Antibody Fv substitutions against deoxyribosyltransferase

The target is deoxyribosyltransferase: MKIFISQPMQNKTDAEILAERERAIKAAKAKWGDDVEALESFFQGAPAEAKPLWFLGESLKVMADAGAVIVCKGWSNARGCKVEIVAAEAYKLPVFFMIGNKVYEFNE

The starting Fv, numbered sequentially along each chain: VH: EVQLQESGPSLVKPSQTLSLTCSVTGDSVTTRLRNWIRKFPGNKLEYMGYISKKGSTSYNPSLESRISITRDTSKNQYYLQLNSVTTEDTATYFCARNQFPNPFGYWGQGTTLTVSS VL: QAVVTQESALTTSPGETVTLTCRSSTGAITEDTVVNWVQEKPDHLFTGLIGGTSERMPGVPARFSGSLIGDKAALTITGAQTEDEAIYFCALRYSNSWVFGGGTKLTVL

A model of the two together, with the target as the first chain:
């Protein structure tokens, strides 16, 4: 199953982003098994002077291939995460949230 | 714009069954998990149970022998039934919907039910 | 059965920072505990404030924040306003159900 990881990135180092991503992947594998695949959220070939909105657009295209969305802690203060959650709900993608080291489906 | 409205009797006698309706507007009753919560005199809240998007139910263990939560999608309503009531069931009853990230993000205005002979 | 304990009442003044706490009888509240906060204003006006310990609902003012402090959950209002006068309940998840705290009456004078 393919997952999209929605995580706050503002004011975070690459190491912090990757660590949170790895926690989310580990929790997803604990829930769904080791065949879980995290979709790439890193974009190559961005246009010169690409603005944050361009990267959000690319994230939404990647999310179209997801079977589930996992949202990391701090999302309620992250503009990109909020938009990604709205899109996921509007298109009926299952949305899960990191609480500690586990994923929770909010609507269960 | 999502709105929840509780309705039902204001007075029920001991040993009878309490039946309440939550009318939903602004979304479909099947889009999100729906809760029943009650507030006793003295400001104590008790979670009663839910009906999920798929229609599965879960109840507070203290109520499990007497409670039933159901829904009617054609009327856009869900219901609380509480059997064998006593005066200890006197409370204000609320329906509530989850709103991410809070499982009780939106609430109705409540309906007060008194159990008295 | 789990008991969730909150301060019965707190008084603050406009502009002050106030912290409400939420404690579980079954042990420490941790990162793995599902913690929610709701506000009740007069005439049974309930609204959710915070879920997942620290995540604000849409439209909740930034002055409201949720956190863990030691073995308790906390709701902090930074720069309290007179309209924040309300009763605040925390709720913790147990056995696929929820247990509410007794509620804290916050007075803003």
């Amino acid at each position: 199953m393919k997952i999209f990881i929605s995580q706050p990135m503002q004011n975070k180092t690459d190491a912090e982003i990757l660590a949170e991503r790895e926690r989310a992947i580990k929790a997803a594998k604990a829930k769904w098994g080791d065949d879980v695949e995290a979709l790439e959220s890193f974009f190559q070939g961005a246009p010169a002077e690409a603005k944050p909105l361009w990267f959000l657009g690319e994230s939404l295209k990647v999310m179209a291939d997801a079977g589930a969305v996992i949202v990391c802690k701090g999302w309620s203060n992250a503009r990109g995460c909020k938009v990604e959650i709205v899109a996921a709900e509007a298109y009926k993608l299952p949305v899960f949230f990191m609480i500690g080291n586990k994923v929770y489906e909010f609507n269960e | 714009e999502v709105q929840l409205q509780e309705s039902g009797p204001s007075l029920v006698k001991p040993s009878q069954t309490l039946s309440l309706t939550c009318s939903v507007t602004g979304d479909s009753v099947t889009t999100r998990l729906r809760n029943w919560i009650r507030k006793f005199p003295g400001n104590k809240l008790e979670y009663m149970g839910y009906i999920s998007k798929k229609g599965s139910t879960s109840y507070n263990p203290s109520l499990e022998s007497r409670i039933s939560i159901t829904r009617d999608t054609s009327k856009n309503q869900y219901y609380l039934q509480l059997n064998s009531v006593t005066t200890e069931d006197t409370a204000t009853y609320f329906c509530a919907r989850n709103q991410f990230p809070n499982p009780f993000g939106y609430w109705g205005q409540g309906t007060t039910l008194t159990v008295s002979s | 059965q789990a008991v969730v304990t909150q301060e019965s009442a707190l008084t603050t003044s406009p502009g002050e920072t106030v912290t409400l706490t939420c404690r579980s009888s079954t042990g420490a509240i941790t990162e793995d505990t599902v913690v929610n906060w709701v506000q009740e204003k007069p005439d049974h006006l309930f609204t959710g404030l915070i879920g997942g310990t620290s995540e604000r609902m849409p439209g909740v003012p930034a002055r409201f924040s949720g956190s863990l402090i030691g073995d308790k959950a906390a709701l902090t209002i930074t720069g309290a306003q007179t309209e924040d006068e309300a009763i605040y309940f925390c709720a913790l998840r147990y056995s696929n159900s929820w247990v509410f705290g007794g509620g804290t009456k916050l007075t803003v004078l």

All structures and binding changes here are computed predictions, not measurements.

1. The first mutant is heavy F100R, in CDR-H3, where the phenylalanine rests against target W75, I85, F97 and F106. The substitution is predicted to be tolerated, with no real gain, so the starting Fv remains the working design. Arginine keeps target W75 and F97, loses I85 and F106, and forms a salt bridge with E89. The new charge pair probably offsets the lost hydrophobic packing.

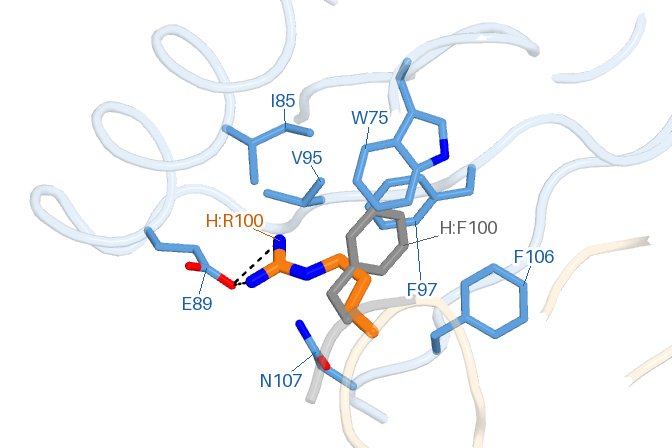
Heavy F100R, with the old side chain gray, the new one orange, and target residues including W75, E89 and F97 blue. Dashes in these pictures mark polar contacts in a single prediction; the text counts only contacts that most of the models share.

2. Next, heavy K53N is paired with light R93P. The CDR-H2 lysine lies against target N107, while the CDR-L3 arginine has no consistent target contact. Predicted binding is stronger, and both substitutions enter the working design. Heavy N53 still touches target N107 and adds a backbone-to-backbone hydrogen bond with it. Heavy L33 gains packing and a backbone hydrogen bond to the same residue, and heavy F100 reaches target E89. A closer fit around target N107 may explain the gain, but neither substitution can be credited alone.

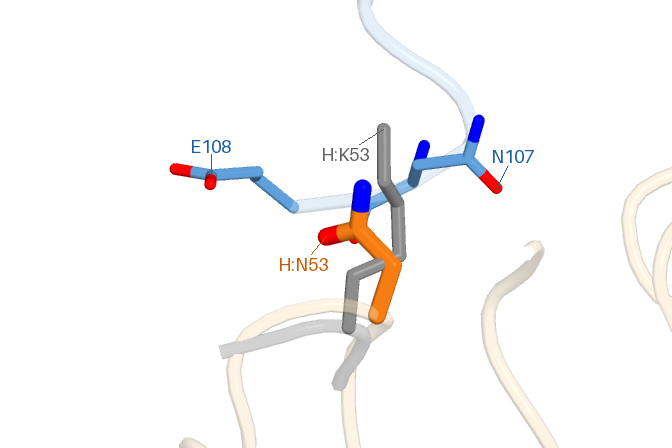
Heavy K53N beside target N107 and E108.

3. Light E31I changes a CDR-L1 residue whose backbone hydrogen-bonds to that of target G100. Predicted binding is about the same, and the glutamate stays. Isoleucine preserves the bond and adds packing against that glycine. A main-chain contact plausibly cares little which side chain is attached.

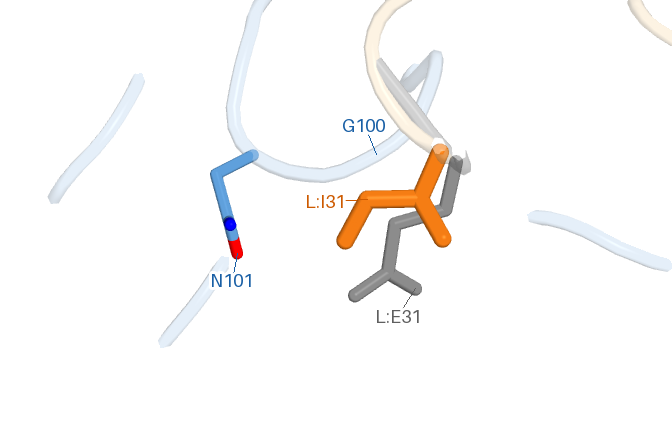
Light E31I near target G100 and N101.

4. Heavy Y50H replaces a CDR-H2 tyrosine that hydrogen-bonds to the backbone of target E108. This is predicted to be damaging and is not kept. Histidine only grazes that glutamate, probably because it is too short to stand in for the tyrosine hydroxyl. Heavy S52 and S56 pick up hydrogen bonds to target E108, apparently without making up the loss.

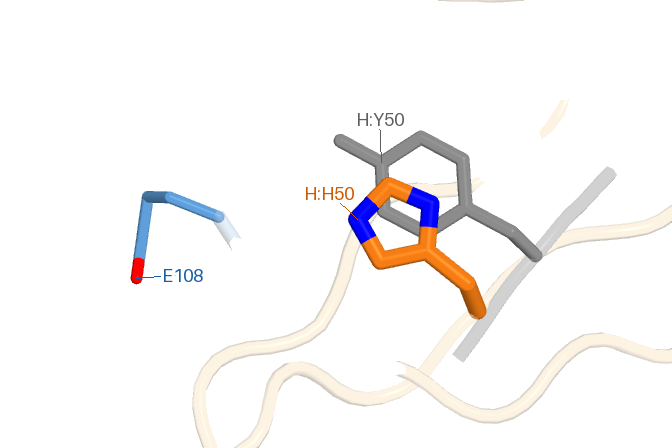
Heavy Y50H with target E108.

5. This mutant combines light D32T and light E55V. The CDR-L1 aspartate hydrogen-bonds to the backbone of target N101. The CDR-L2 glutamate lies along the target's G74, W75 and S76 loop, bonding to its backbone and to the serine side chain. Predicted binding is far weaker, so both are dropped. The mutant cannot be placed reliably on the target, leaving no contacts to read. Valine's side chain cannot make the glutamate's hydrogen bonds, which is a plausible cause, though the threonine may contribute.

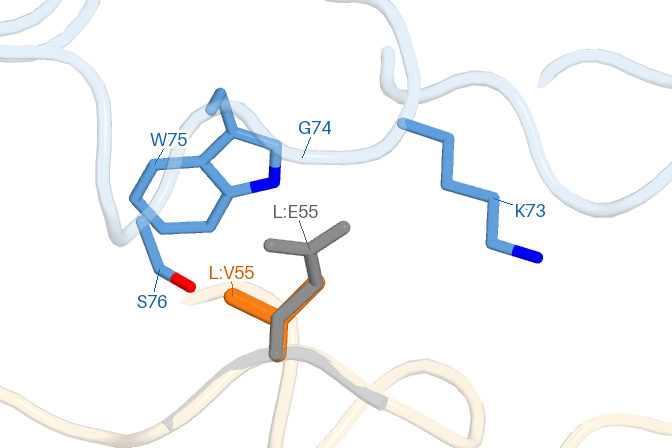
Light E55V, overlaid on the working design's pose, with target K73, G74, W75 and S76.

6. Heavy L33A comes with light E55D. The CDR-H1 leucine touches target N107 and bonds to it through its own backbone, while the glutamate holds the target's G74 to S76 loop. The pair is predicted to be severely damaging, and the working design is unchanged. No trustworthy binding geometry emerges. Both side chains get shorter, so lost reach could matter at either site, even though aspartate keeps the charge.

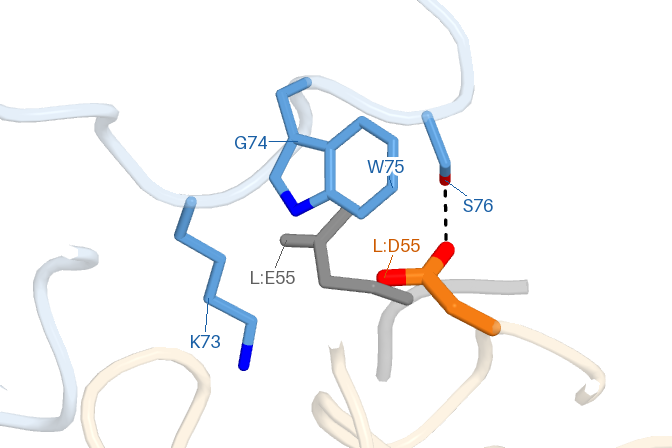
Light E55D next to target residues K73 through S76.

7. Heavy L33V and light D32F alter the leucine on target N107 and the aspartate bonded to the backbone of target N101. Much weaker binding is predicted, and neither is carried forward. The modelled complex is too uncertain to assign contacts. Phenylalanine puts a bulky ring in place of a hydrogen-bond acceptor, and valine is shorter than leucine and branches nearer the backbone. Either could be responsible.

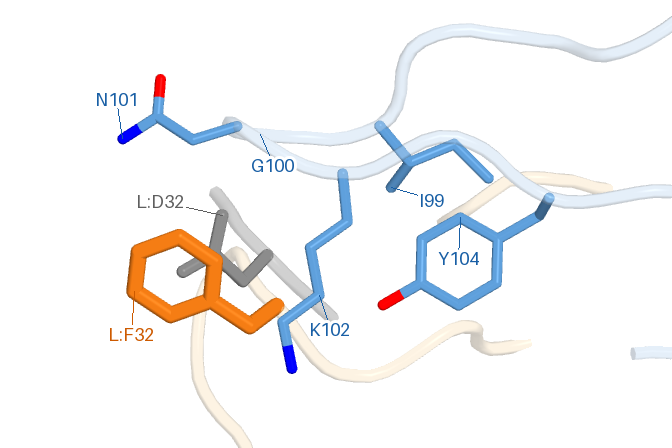
Light D32F with target I99, G100, N101, K102 and Y104.

8. Light P93K revisits CDR-L3, where the proline makes no lasting contact with the target. The substitution is predicted to be advantageous and joins the working design. Lysine now leans against target Y104, although heavy N98 loses a hydrogen bond to the backbone of target F106. The likely benefit is lysine's long aliphatic stem meeting an aromatic ring. Length cannot be the whole story, since the original arginine made no such contact in the starting Fv.

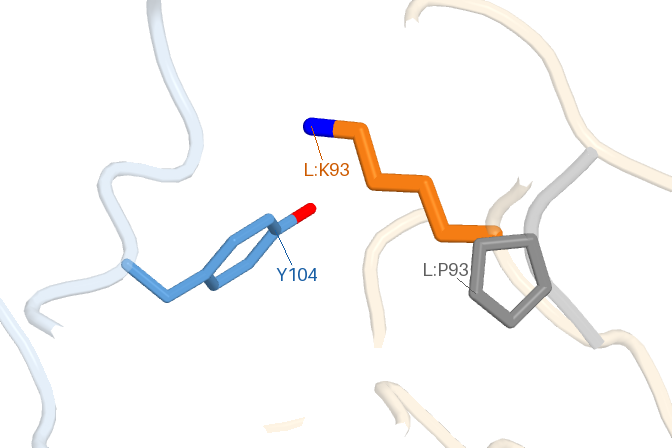
Light P93K and target Y104.

9. In CDR-H2, heavy S52K replaces a serine that just brushes target N107 and E108. Predicted binding is weaker, so serine is retained. Lysine forms a salt bridge with target E105, but heavy L33 loses the contact it has with target F106 in the working design. The charge pair may be worth less than the hydrophobic packing it disturbs.

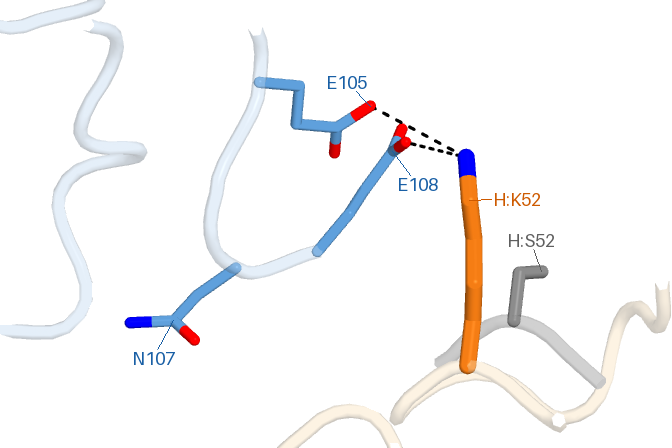
Heavy S52K among target E105, N107 and E108.

10. Light E55M changes only the glutamate that lies along target G74 to S76 and hydrogen-bonds to both ends of that stretch. It is predicted to be highly damaging and is discarded. There is no dependable pose to inspect. Methionine has similar reach but no carboxylate, which suggests that this loop needs good hydrogen-bond acceptors. The valine and aspartate mutants fit a need for both chemistry and length, though each carried a second substitution.

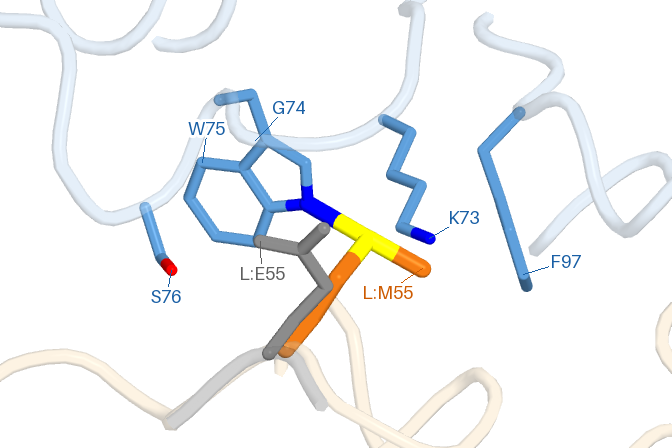
Light E55M with target K73 through S76 and F97.

11. Heavy F100H is tried with light D32Y. The phenylalanine contacts target W75, I85, E89, F97 and F106, and the aspartate bonds to the backbone of target N101. Binding is predicted to be far weaker, leaving the working design as it is. Histidine hydrogen-bonds to target E89 and N107 but packs only against F97, and heavy P103 loses target F106. Light Y32 exchanges the hydrogen bond for packing against target G100 and N101. Either trade could be costly, despite new contacts from heavy K54 and N98.

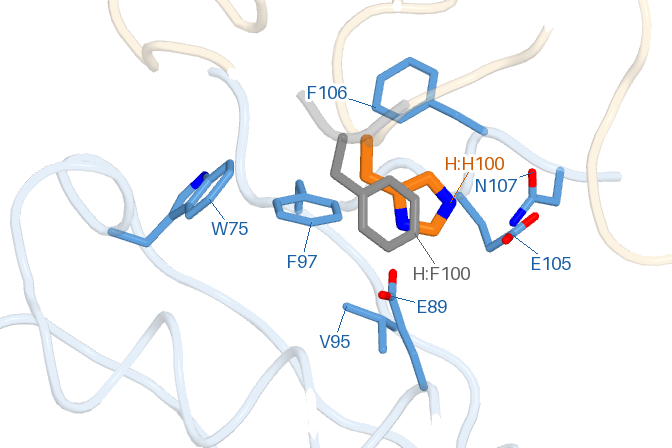
Heavy F100H amid target residues including W75, E89, F97 and N107.

12. Heavy L33I swaps in an isomer of the leucine that touches target F106 and N107 and makes a backbone hydrogen bond to the latter. The prediction is much weaker binding, so leucine stays. Isoleucine keeps only the packing against target N107. Branching at the beta carbon probably disturbs both side-chain fit and backbone position, which would also fit the valine-containing mutant.

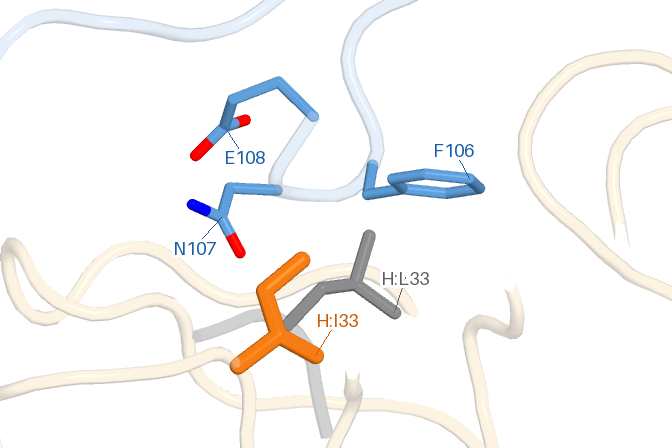
Heavy L33I beside target F106, N107 and E108.

13. Heavy F100Y adds a hydroxyl to the ring that sits among target W75, I85, E89, F97 and F106. Stronger binding is predicted, and the working design takes the tyrosine. It retains all those contacts and hydrogen-bonds to target E89 and N107. Elsewhere, heavy K54 gains packing against target E108, while light E55 loses its packing against target W75. Tyrosine seems to help by satisfying the polar edge of this patch while still covering its hydrophobic part.

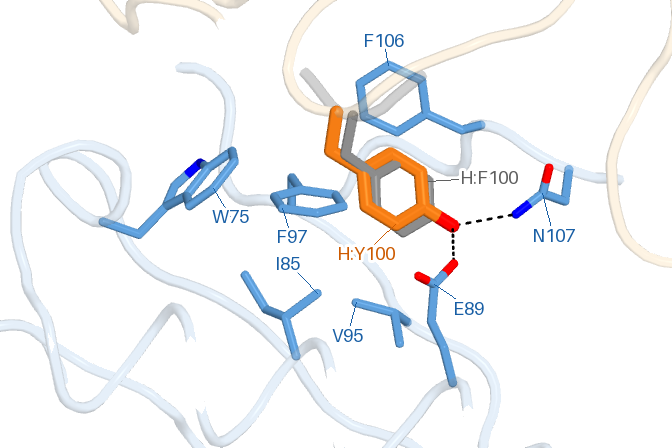
Heavy F100Y with target residues including W75, E89, F97, F106 and N107.

14. Heavy K54R alters a CDR-H2 lysine that lies against target E108 and forms a salt bridge with it. The swap is predicted to be tolerated but no better, and lysine remains. Arginine keeps the packing without the salt bridge, so that charge pair, at the very end of the target chain, may contribute little.

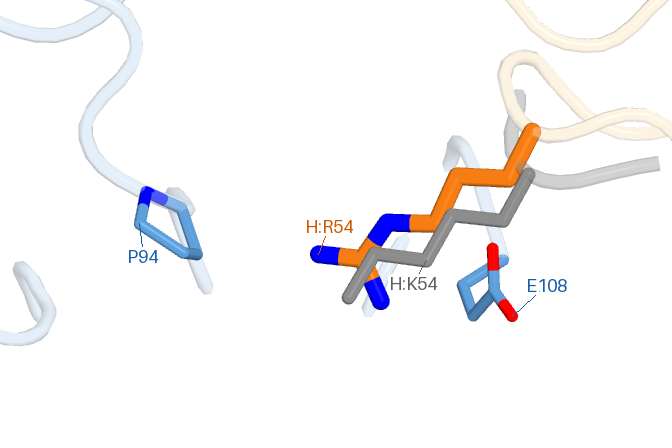
Heavy K54R near target P94 and E108.

15. Heavy K54H and heavy N98F are made together. The lysine pairs with target E108, and the CDR-H3 asparagine touches target F106 and hydrogen-bonds to N107. This combination is predicted to be very damaging and is set aside. Its placement on the target is uncertain. Phenylalanine could crowd the site and cannot supply the asparagine's hydrogen bond, but its effect cannot be separated from the histidine's.

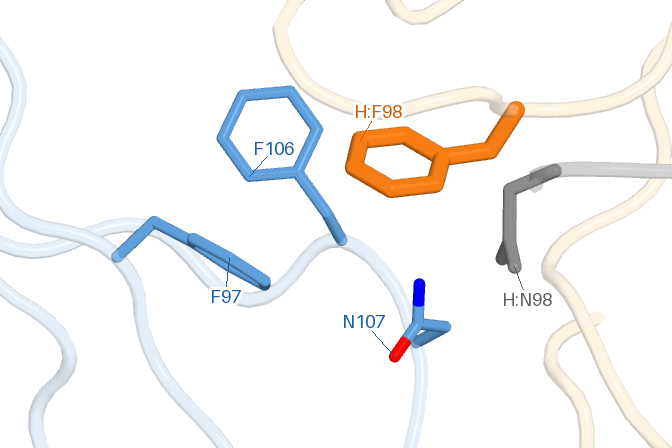
Heavy N98F with target F97, F106 and N107.

16. Heavy Y100H replaces the tyrosine that covers target W75, I85, E89, F97 and F106 and bonds to E89 and N107. Predicted binding is weaker, and tyrosine is kept. Histidine retains only the bond to target E89 and packing against F97, while neighboring contacts rearrange. Its smaller, more polar ring probably fills the hydrophobic patch less well.

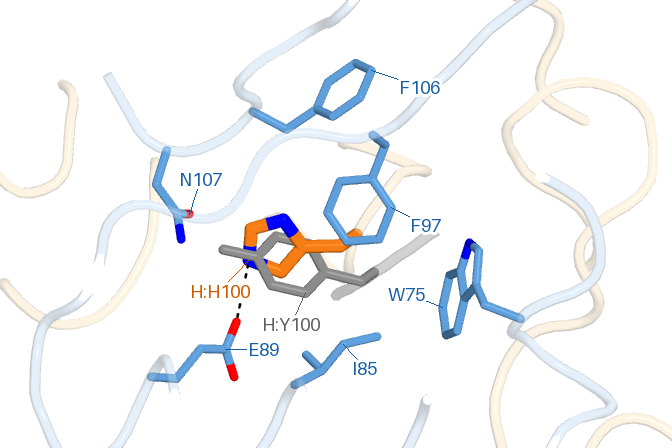
Heavy Y100H among target W75, I85, E89, F97, F106 and N107.

The best design carries heavy K53N, heavy F100Y and light R93K (by way of proline), with a confidently modelled interface and far stronger predicted binding than the start: VH: EVQLQESGPSLVKPSQTLSLTCSVTGDSVTTRLRNWIRKFPGNKLEYMGYISNKGSTSYNPSLESRISITRDTSKNQYYLQLNSVTTEDTATYFCARNQYPNPFGYWGQGTTLTVSS VL: QAVVTQESALTTSPGETVTLTCRSSTGAITEDTVVNWVQEKPDHLFTGLIGGTSERMPGVPARFSGSLIGDKAALTITGAQTEDEAIYFCALKYSNSWVFGGGTKLTVL

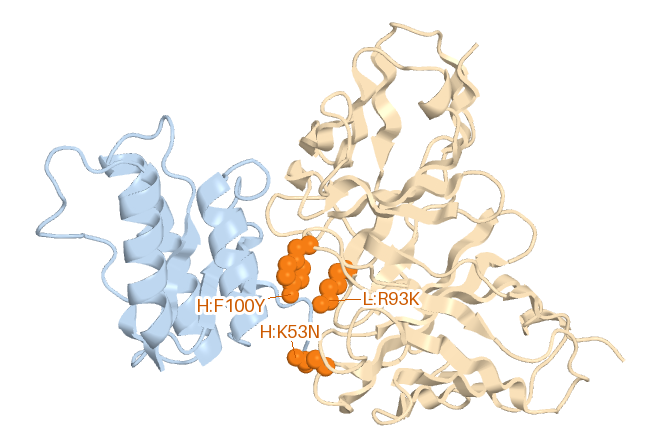
The final complex, with the target pale blue, the binder pale orange, and side chains that differ from the start as orange spheres.

Against this target, the predictions favor a large aromatic at heavy 100, with tyrosine the best tried, covering target W75, I85, F97 and F106 while bonding to E89 and N107. Around target F106 to E108, they favor leucine at heavy 33, tyrosine at heavy 50 and serine over lysine at heavy 52. Asparagines at heavy 53 and 98 also bond to target N107, though these positions were changed only in double mutants. On the light chain, the predictions favor glutamate at 55 for the target's G74 to S76 loop, lysine at 93 against target Y104 and, less certainly, aspartate at 32 for the backbone of target N101. Light 31 and heavy 54 show some latitude.

They argue against beta branching at heavy 33, a nonpolar residue at light 55, and histidine at heavy 50 or 100. A new salt bridge that costs hydrophobic packing brings no predicted gain here.